Researcher: What is the target, and where does the binder sit?

Modeller: It is a SnoaL-like polyketide cyclase from Actinomycetota, possibly one domain of it. A nanobody covers its N-terminal loop, the following helix, and nearby strands and loops. All structures and outcomes here are predictions, and real binding may differ.

Researcher: The target sequence is: MNDHTSPSSPVFGTAAMLVTAFYTDLWNRWDDRAVDSVLAPDFAFRGSLGTQTRGRDEWRRYRDLIRAGSSDFHNEVVALLVDPVVEEGQERAAARLLYTGTHDGTLAGVPASGRRFAYAGGAFFTIGRGQLTSAWVLGDLVGLHAQLNGDI

The starting nanobody is: QVQLVESGGGLVQAGGSLRLSCTASGRTSSIYISAWFRQAPGKERDRVSAISGDGSRIWYHDSVKGRFTISRDNAKNTVYLQMNSLKPEDTAVYYCAALVPESKNPYDGRMYWGQGTQVTVSS

Predicted structure:
Amino acid sequence: MNDHTSPSSPVFGTAAMLVTAFYTDLWNRWDDRAVDSVLAPDFAFRGSLGTQTRGRDEWRRYRDLIRAGSSDFHNEVVALLVDPVVEEGQERAAARLLYTGTHDGTLAGVPASGRRFAYAGGAFFTIGRGQLTSAWVLGDLVGLHAQLNGDI
Amino acid sequence: QVQLVESGGGLVQAGGSLRLSCTASGRTSSIYISAWFRQAPGKERDRVSAISGDGSRIWYHDSVKGRFTISRDNAKNTVYLQMNSLKPEDTAVYYCAALVPESKNPYDGRMYWGQGTQVTVSS
Repeated sequence: MNDHTSPSSPVFGTAAMLVTAFYTDLWNRWDDRAVDSVLAPDFAFRGSLGTQTRGRDEWRRYRDLIRAGSSDFHNEVVALLVDPVVEEGQERAAARLLYTGTHDGTLAGVPASGRRFAYAGGAFFTIGRGQLTSAWVLGDLVGLHAQLNGDI
Repeated sequence: QVQLVESGGGLVQAGGSLRLSCTASGRTSSIYISAWFRQAPGKERDRVSAISGDGSRIWYHDSVKGRFTISRDNAKNTVYLQMNSLKPEDTAVYYCAALVPESKNPYDGRMYWGQGTQVTVSS
């Protein structure tokens, strides 16, 4: 198996930088100025809550909807893998995520509760010449809804 | 906070060479990855090269492999891109980028970008 899959070694490369910027700049800092640097124009996205978007503008609107539901919504990359094999000019990456925040607006269809939440997710990325071309994210929605509703 | 400043761009004839520098200031001791990107007029930004903070790991895009060399001098907080055998297709604004962790999780840090330096390769 590839050396980059070692559990103890941090992942290196521009794919790792772009995935990190996706979370640290675009999500955690809400930085619109970085969108064109990180996302391809036709960026294909499925978010942790199941919403699908195509292109930068649809993605930005989804991100802003999440911000409206949780103004301190935070993405932590717990683990990152990058597949060094380039197929059709694209690299692939996968990440384990921990999402946290305060439920201070409508989120996942649930009106604000004021509760703190934490839920896990997994993401798969494709990286083209200099930008992310896709992200497919699956989140623990059962766990999230239980927390937003006060069941756990 | 980290600031990145590129220098060394300019006009050069095809077949010539340039050396770009990217000097970091501020909280620079934990830069995990430094990289060069470039953006030609009317095109999307491309990846060029990357180097780890300790210099032990290096990556090049296929279009520059064998012609460009990335290196770093940590005493000067500077990353270099030596560009040889330049072609008109290398004409672009070159941007330096750095990933700087803010915790023990290297992927929970911040990305910093320079303002760019113009490289123009005439035929």

Both are numbered sequentially, without an antibody scheme, and edits are always in the binder. What does R110S do in CDR3?

Modeller: Binder R110 lies against target R29, pairing two positive charges. With serine, predicted affinity is much lower, and no reliable pose emerges. The contacts don't explain this, since removing a repulsion might be expected to help. The starting design stays as the baseline, the best so far, on which each variant is built.

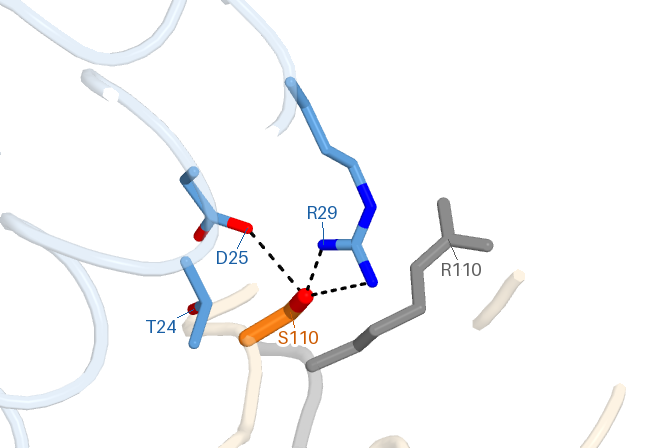
R110S is shown near target T24, D25 and R29, with the old side chain gray, the new one orange and target residues blue. Each close-up shows one of several predicted models, with close polar atoms joined by dashes; the discussion ignores those that don't recur across predictions.

Researcher: What about R57N, L99V and D108N?

Modeller: Binder R57 touches target F12 and hydrogen-bonds to the target's P10 backbone. Binder L99 meets target T20, while binder D108 grazes target T24 and H74. The combination is computed to be strongly unfavorable and has no dependable placement. Shorter side chains at 57 and 99 may no longer reach their partners.

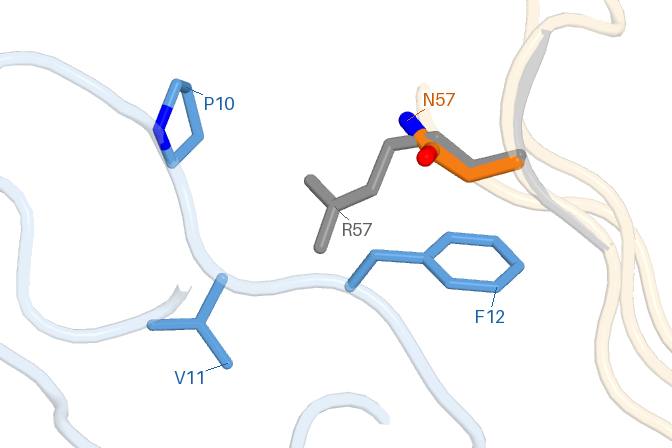
R57N is overlaid on the baseline pose beside target P10, V11 and F12.

Researcher: And I33V with D108S and G109N?

Modeller: In CDR1, I33 rests on target F12 and M17, while binder D108 and G109 skim target T24. This variant is predicted to bind much more weakly, with an uncertain pose. Valine may underfill the hydrophobic contact, or the other edits may distort CDR3.

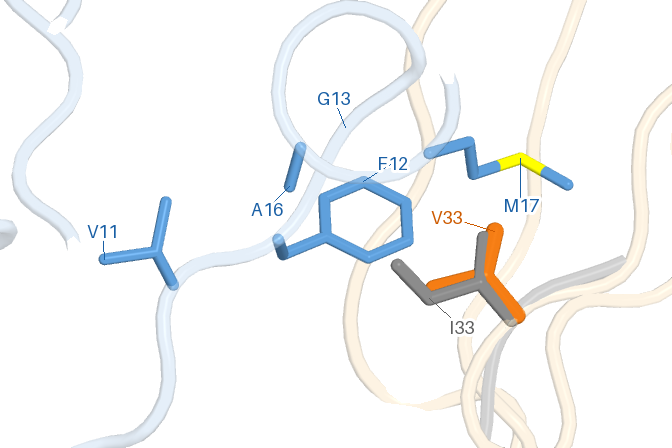
I33V is overlaid on the baseline pose near target F12, G13 and M17.

Researcher: How do I33M, G53Y and R57K fare?

Modeller: Binder I33 and R57 both touch target F12, while G53 in CDR2 has no stable partner. Predicted affinity is higher, and all three edits enter the baseline. Binder M33 reaches target G13 as well as F12 and M17, plausibly because methionine is long and flexible. Binder K57 keeps target F12 but drops the backbone bond, and binder Y53 finds no lasting contact.

Elsewhere, binder W59 gains target F12 and binder Y107 gains target V78 and A79, although hydrogen bonds to the target's V11 backbone disappear. Broader packing may outweigh those losses, but no single edit can take the credit.

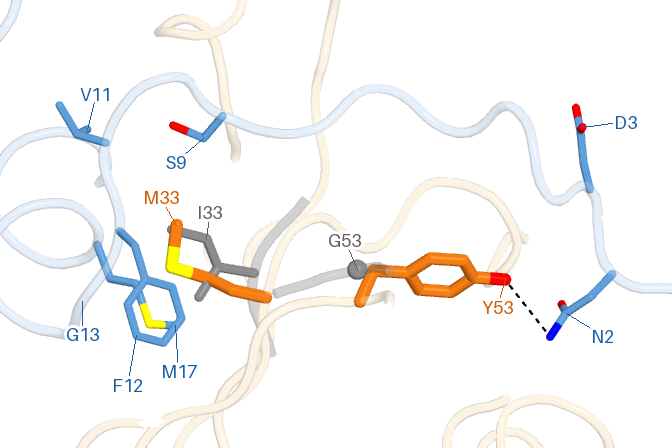
I33M and G53Y are shown with target residues including F12, G13 and M17.

Researcher: What happens with A35I and P106L?

Modeller: Binder A35 sits against target M17, and binder P106 against target P10. The pair is computed to be highly unfavorable, leaving the pose unresolved. Isoleucine may crowd a small space, or losing proline may loosen CDR3.

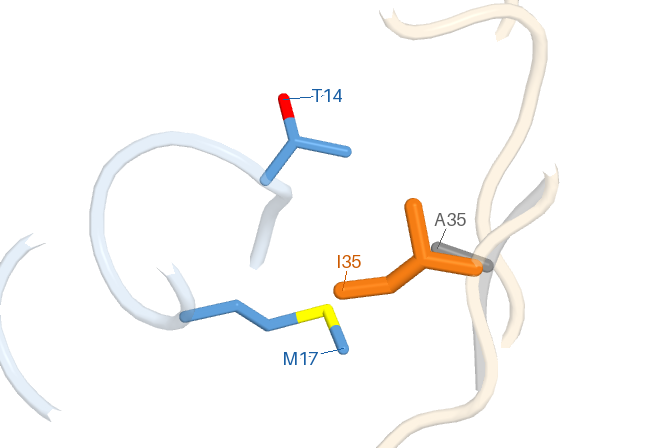
A35I is overlaid on the baseline pose beside target T14 and M17.

Researcher: And Y32N, M33R and A35L, all in CDR1?

Modeller: Binder Y32 brushes target S9, binder M33 covers target F12, G13 and M17, and binder A35 shares that methionine. Predicted affinity is far lower, and the new contacts are uncertain. A charge on this hydrophobic patch could be costly, as could extra bulk at 35.

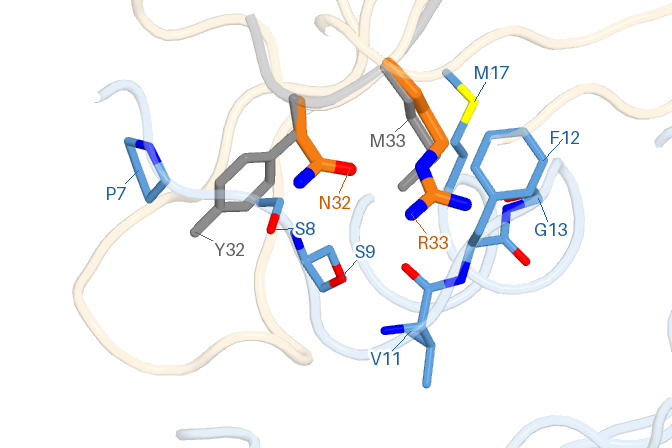
M33R and Y32N are overlaid on the baseline pose near target S9, F12 and M17.

Researcher: What does R110S do on the present baseline?

Modeller: Here binder R110 presses on target R29 and also lies near target R33. The variant is predicted to bind much more tightly and becomes the baseline. Binder S110 hydrogen-bonds to target D25 and R29, and binder D108 gains a bond to target T24. Binder R47 trades its bond to target T14 for one to the target's G89 backbone, and binder W59 leaves that threonine.

Replacing repulsion with hydrogen bonds probably helps. Yet the same edit is strongly unfavorable in the starting design, so its benefit appears to depend on the edits at 33, 53 or 57.

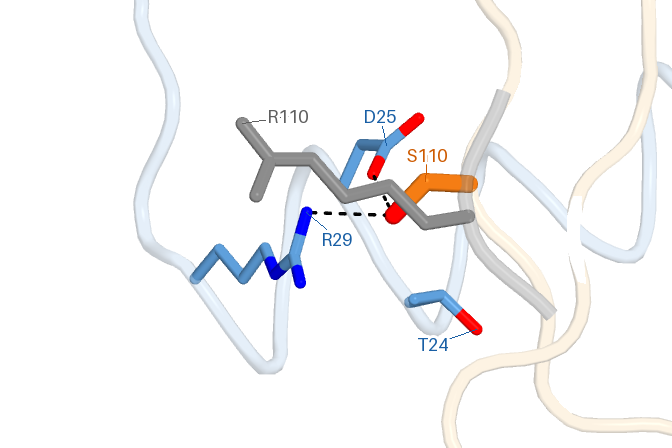
R110S is shown with target T24, D25 and R29.

Researcher: What about Y32W alone?

Modeller: Binder Y32 now leans on target S9. Predicted affinity is essentially unchanged, so tyrosine stays. Tryptophan touches target S8 as well, and binder R47 adds packing against target E91. Extra contact with a probably flexible terminal loop may be worth little.

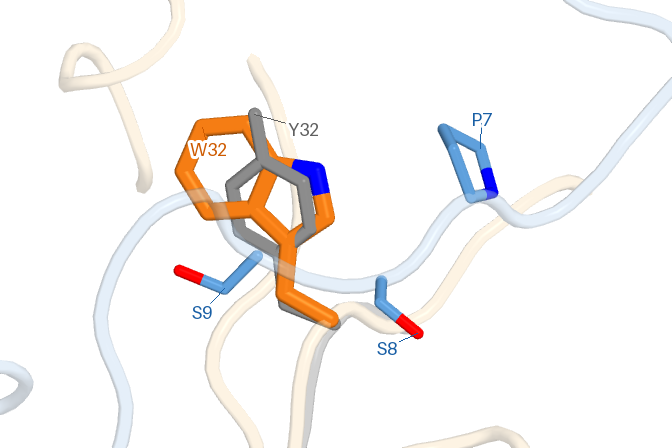
Y32W is shown beside target P7, S8 and S9.

Researcher: And M111K?

Modeller: Binder M111 nestles against target M17, L18 and A21, and its backbone bonds to target D25. Lysine is computed to be very unfavorable, with no trustworthy pose. It is similar in length, but likely pays heavily to bury its charge against this nonpolar helix face.

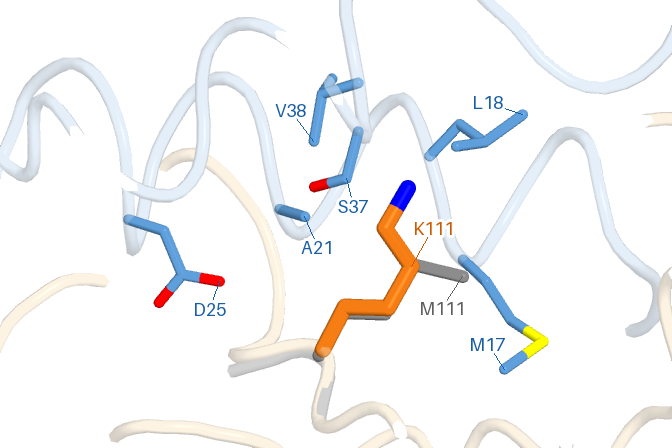
M111K is overlaid on the baseline pose near target M17, L18, A21 and D25.

Researcher: How do A98N and Y107D compare with the baseline?

Modeller: Binder A98 only just reaches target M17, whereas binder Y107 lies across the target strand from V77 to L80. The variant is predicted to bind far more weakly and cannot be placed reliably. Swapping a broad ring for a short acid on a hydrophobic surface is a likely cause, though A98N may contribute.

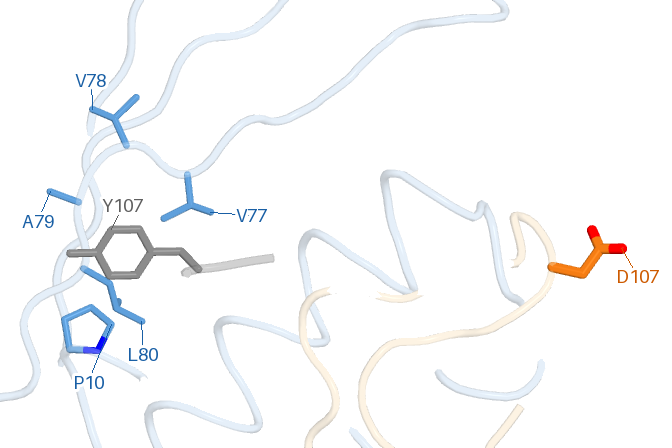
Y107D is overlaid on the baseline pose beside target P10 and V77 to L80.

Researcher: What does S110K do?

Modeller: Binder S110 bonds to both target D25 and R29. With lysine, predicted affinity is much lower. It forms a salt bridge with target D25 but brings positive charge against target R29. Despite some added framework contacts, binder D108 loses its bond to target T24 and binder M111 leaves target L18. Repulsion and disturbed neighbors seem to outweigh the salt bridge.

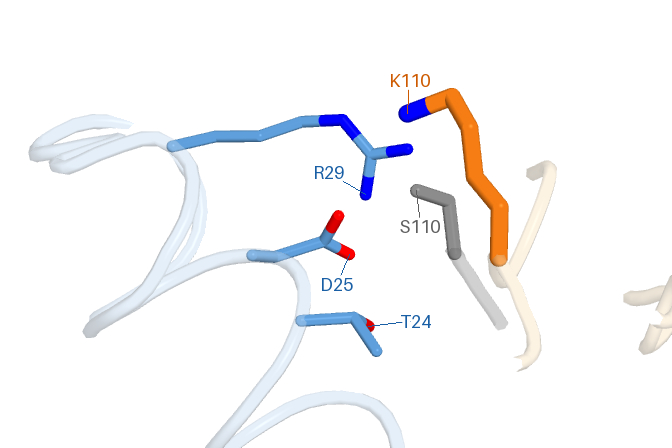
S110K is shown with target T24, D25 and R29.

Researcher: And I31V with G109A?

Modeller: Binder I31 has no persistent target contact, and the backbone of binder G109 bonds to target T24. The pair is computed to be favorable, and both edits join the baseline. Alanine keeps that bond and valine still has no partner, so the contacts don't explain the gain. Alanine might stiffen CDR3, but its effect isn't isolated.

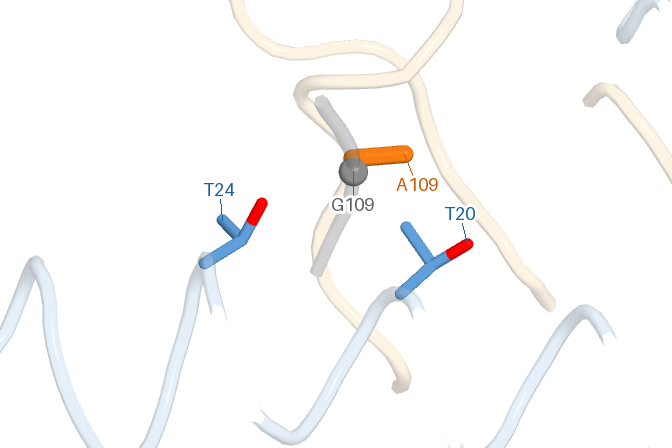
G109A is shown near target T20 and T24.

Researcher: What about K57G and Y107M?

Modeller: Binder K57 lies on target F12, and binder Y107 spans target P10 and V77 to L80. Predicted affinity is far lower, with no clear pose. Glycine removes a side chain and methionine lacks a flat ring, so either patch could lose packing.

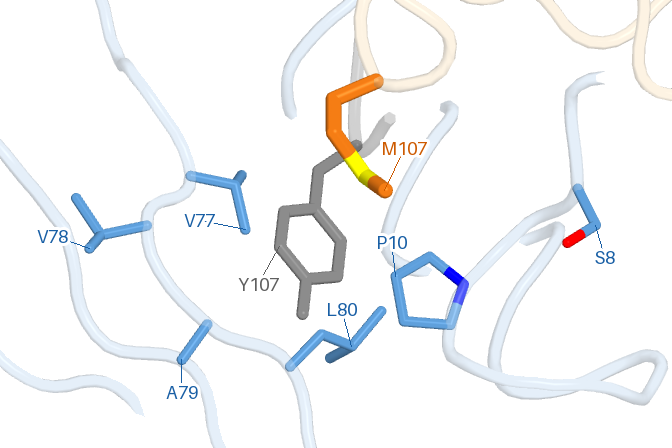
Y107M is overlaid on the baseline pose near target P10 and V77 to L80.

Researcher: How do S34G, S52L and S110V fare?

Modeller: These binder serines respectively graze target M17, touch target F12, and bond to target D25 and R29. Replacing them is computed to be strongly unfavorable, and the placement is doubtful. Valine cannot make serine's side-chain hydrogen bonds, leucine may crowd the target's ring, and glycine may loosen CDR1.

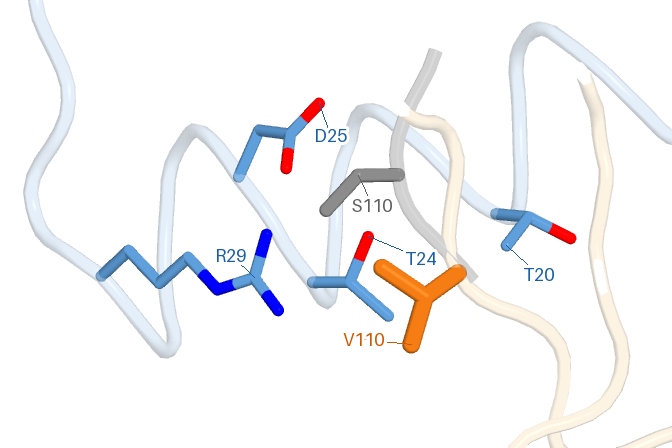
S110V is shown with target T20, T24, D25 and R29.

Researcher: And K57M by itself?

Modeller: Binder K57 contacts target F12. With methionine, the nanobody is predicted to bind much more weakly. That contact survives, but binder Y32 loses target P7, S8 and S9. Packing at 57 thus seems insufficient. Positive charge may matter, since every variant lacking it there fares poorly, although no salt bridge accounts for this.

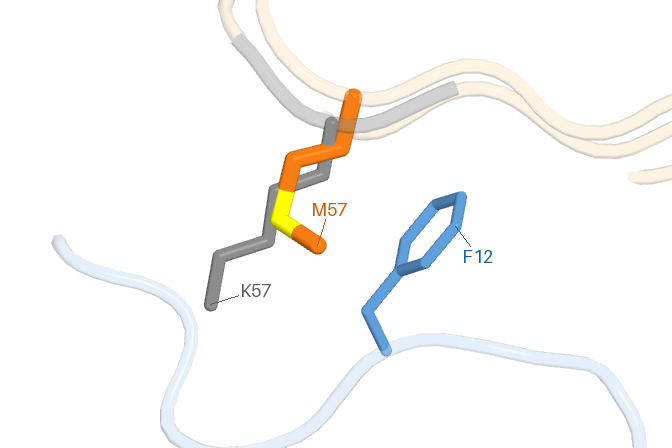
K57M is shown beside target F12.

Researcher: What happens with E102R and S110R?

Modeller: Binder E102 forms a salt bridge with target R29, and binder S110 bonds to target D25 and R29. Predicted affinity is lower. Binder R102 has no stable contact, while binder R110 pairs with target D25 but sits against target R29. Bonds from binder D108 and M111 to the target helix disappear, though binder R45 gains target Q131 and binder N105 gains target E76. Exchanging attraction for repulsion around target R29 probably contributes.

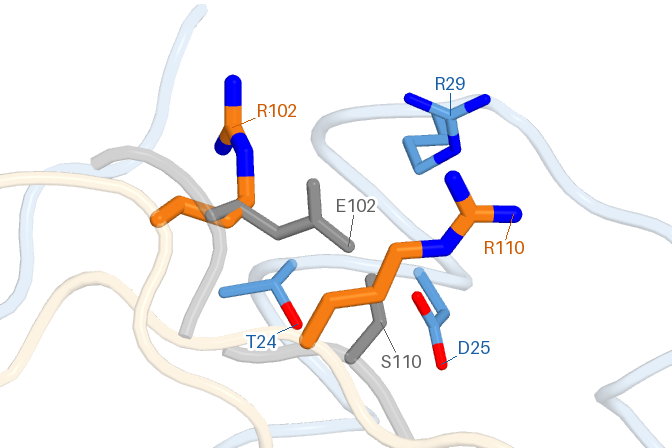
S110R and E102R are shown with target T24, D25 and R29.

Researcher: Which design is best overall?

Modeller: The one carrying I31V, I33M, G53Y, R57K, G109A and S110 in place of R110. It is predicted to bind much more tightly than the start, with a confidently modelled interface.

Its sequence is: QVQLVESGGGLVQAGGSLRLSCTASGRTSSVYMSAWFRQAPGKERDRVSAISYDGSKIWYHDSVKGRFTISRDNAKNTVYLQMNSLKPEDTAVYYCAALVPESKNPYDASMYWGQGTQVTVSS

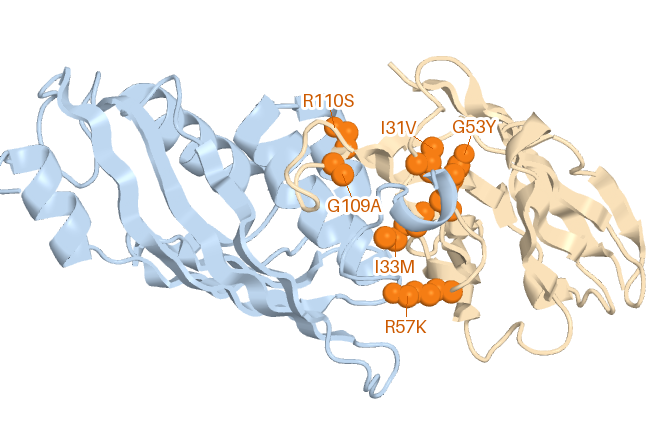
The final complex shows the target in pale blue and the binder in pale orange, with side chains that differ from the start as orange spheres.

Researcher: What does this target want from a binder?

Modeller: The predictions favor nonpolar cover for target F12 and the helix face at M17, L18 and A21, supplied by binder methionines at 33 and 111, probably with small residues at 35 and 52. They favor a long, positive side chain at binder 57 and tyrosine at 107 across the hydrophobic strand. Framework D46 and R47, never edited, add salt bridges to target R129 and E91 respectively.

At target T24, D25 and R29, they favor compact hydrogen bonding from binder positions 108 to 110, with an acid at 102. Serine suits 110, though only in the background carrying M33, Y53 and K57. They disfavor charges on the hydrophobic patches and, in that background, a long positive side chain beside target R29, even one that gains a salt bridge.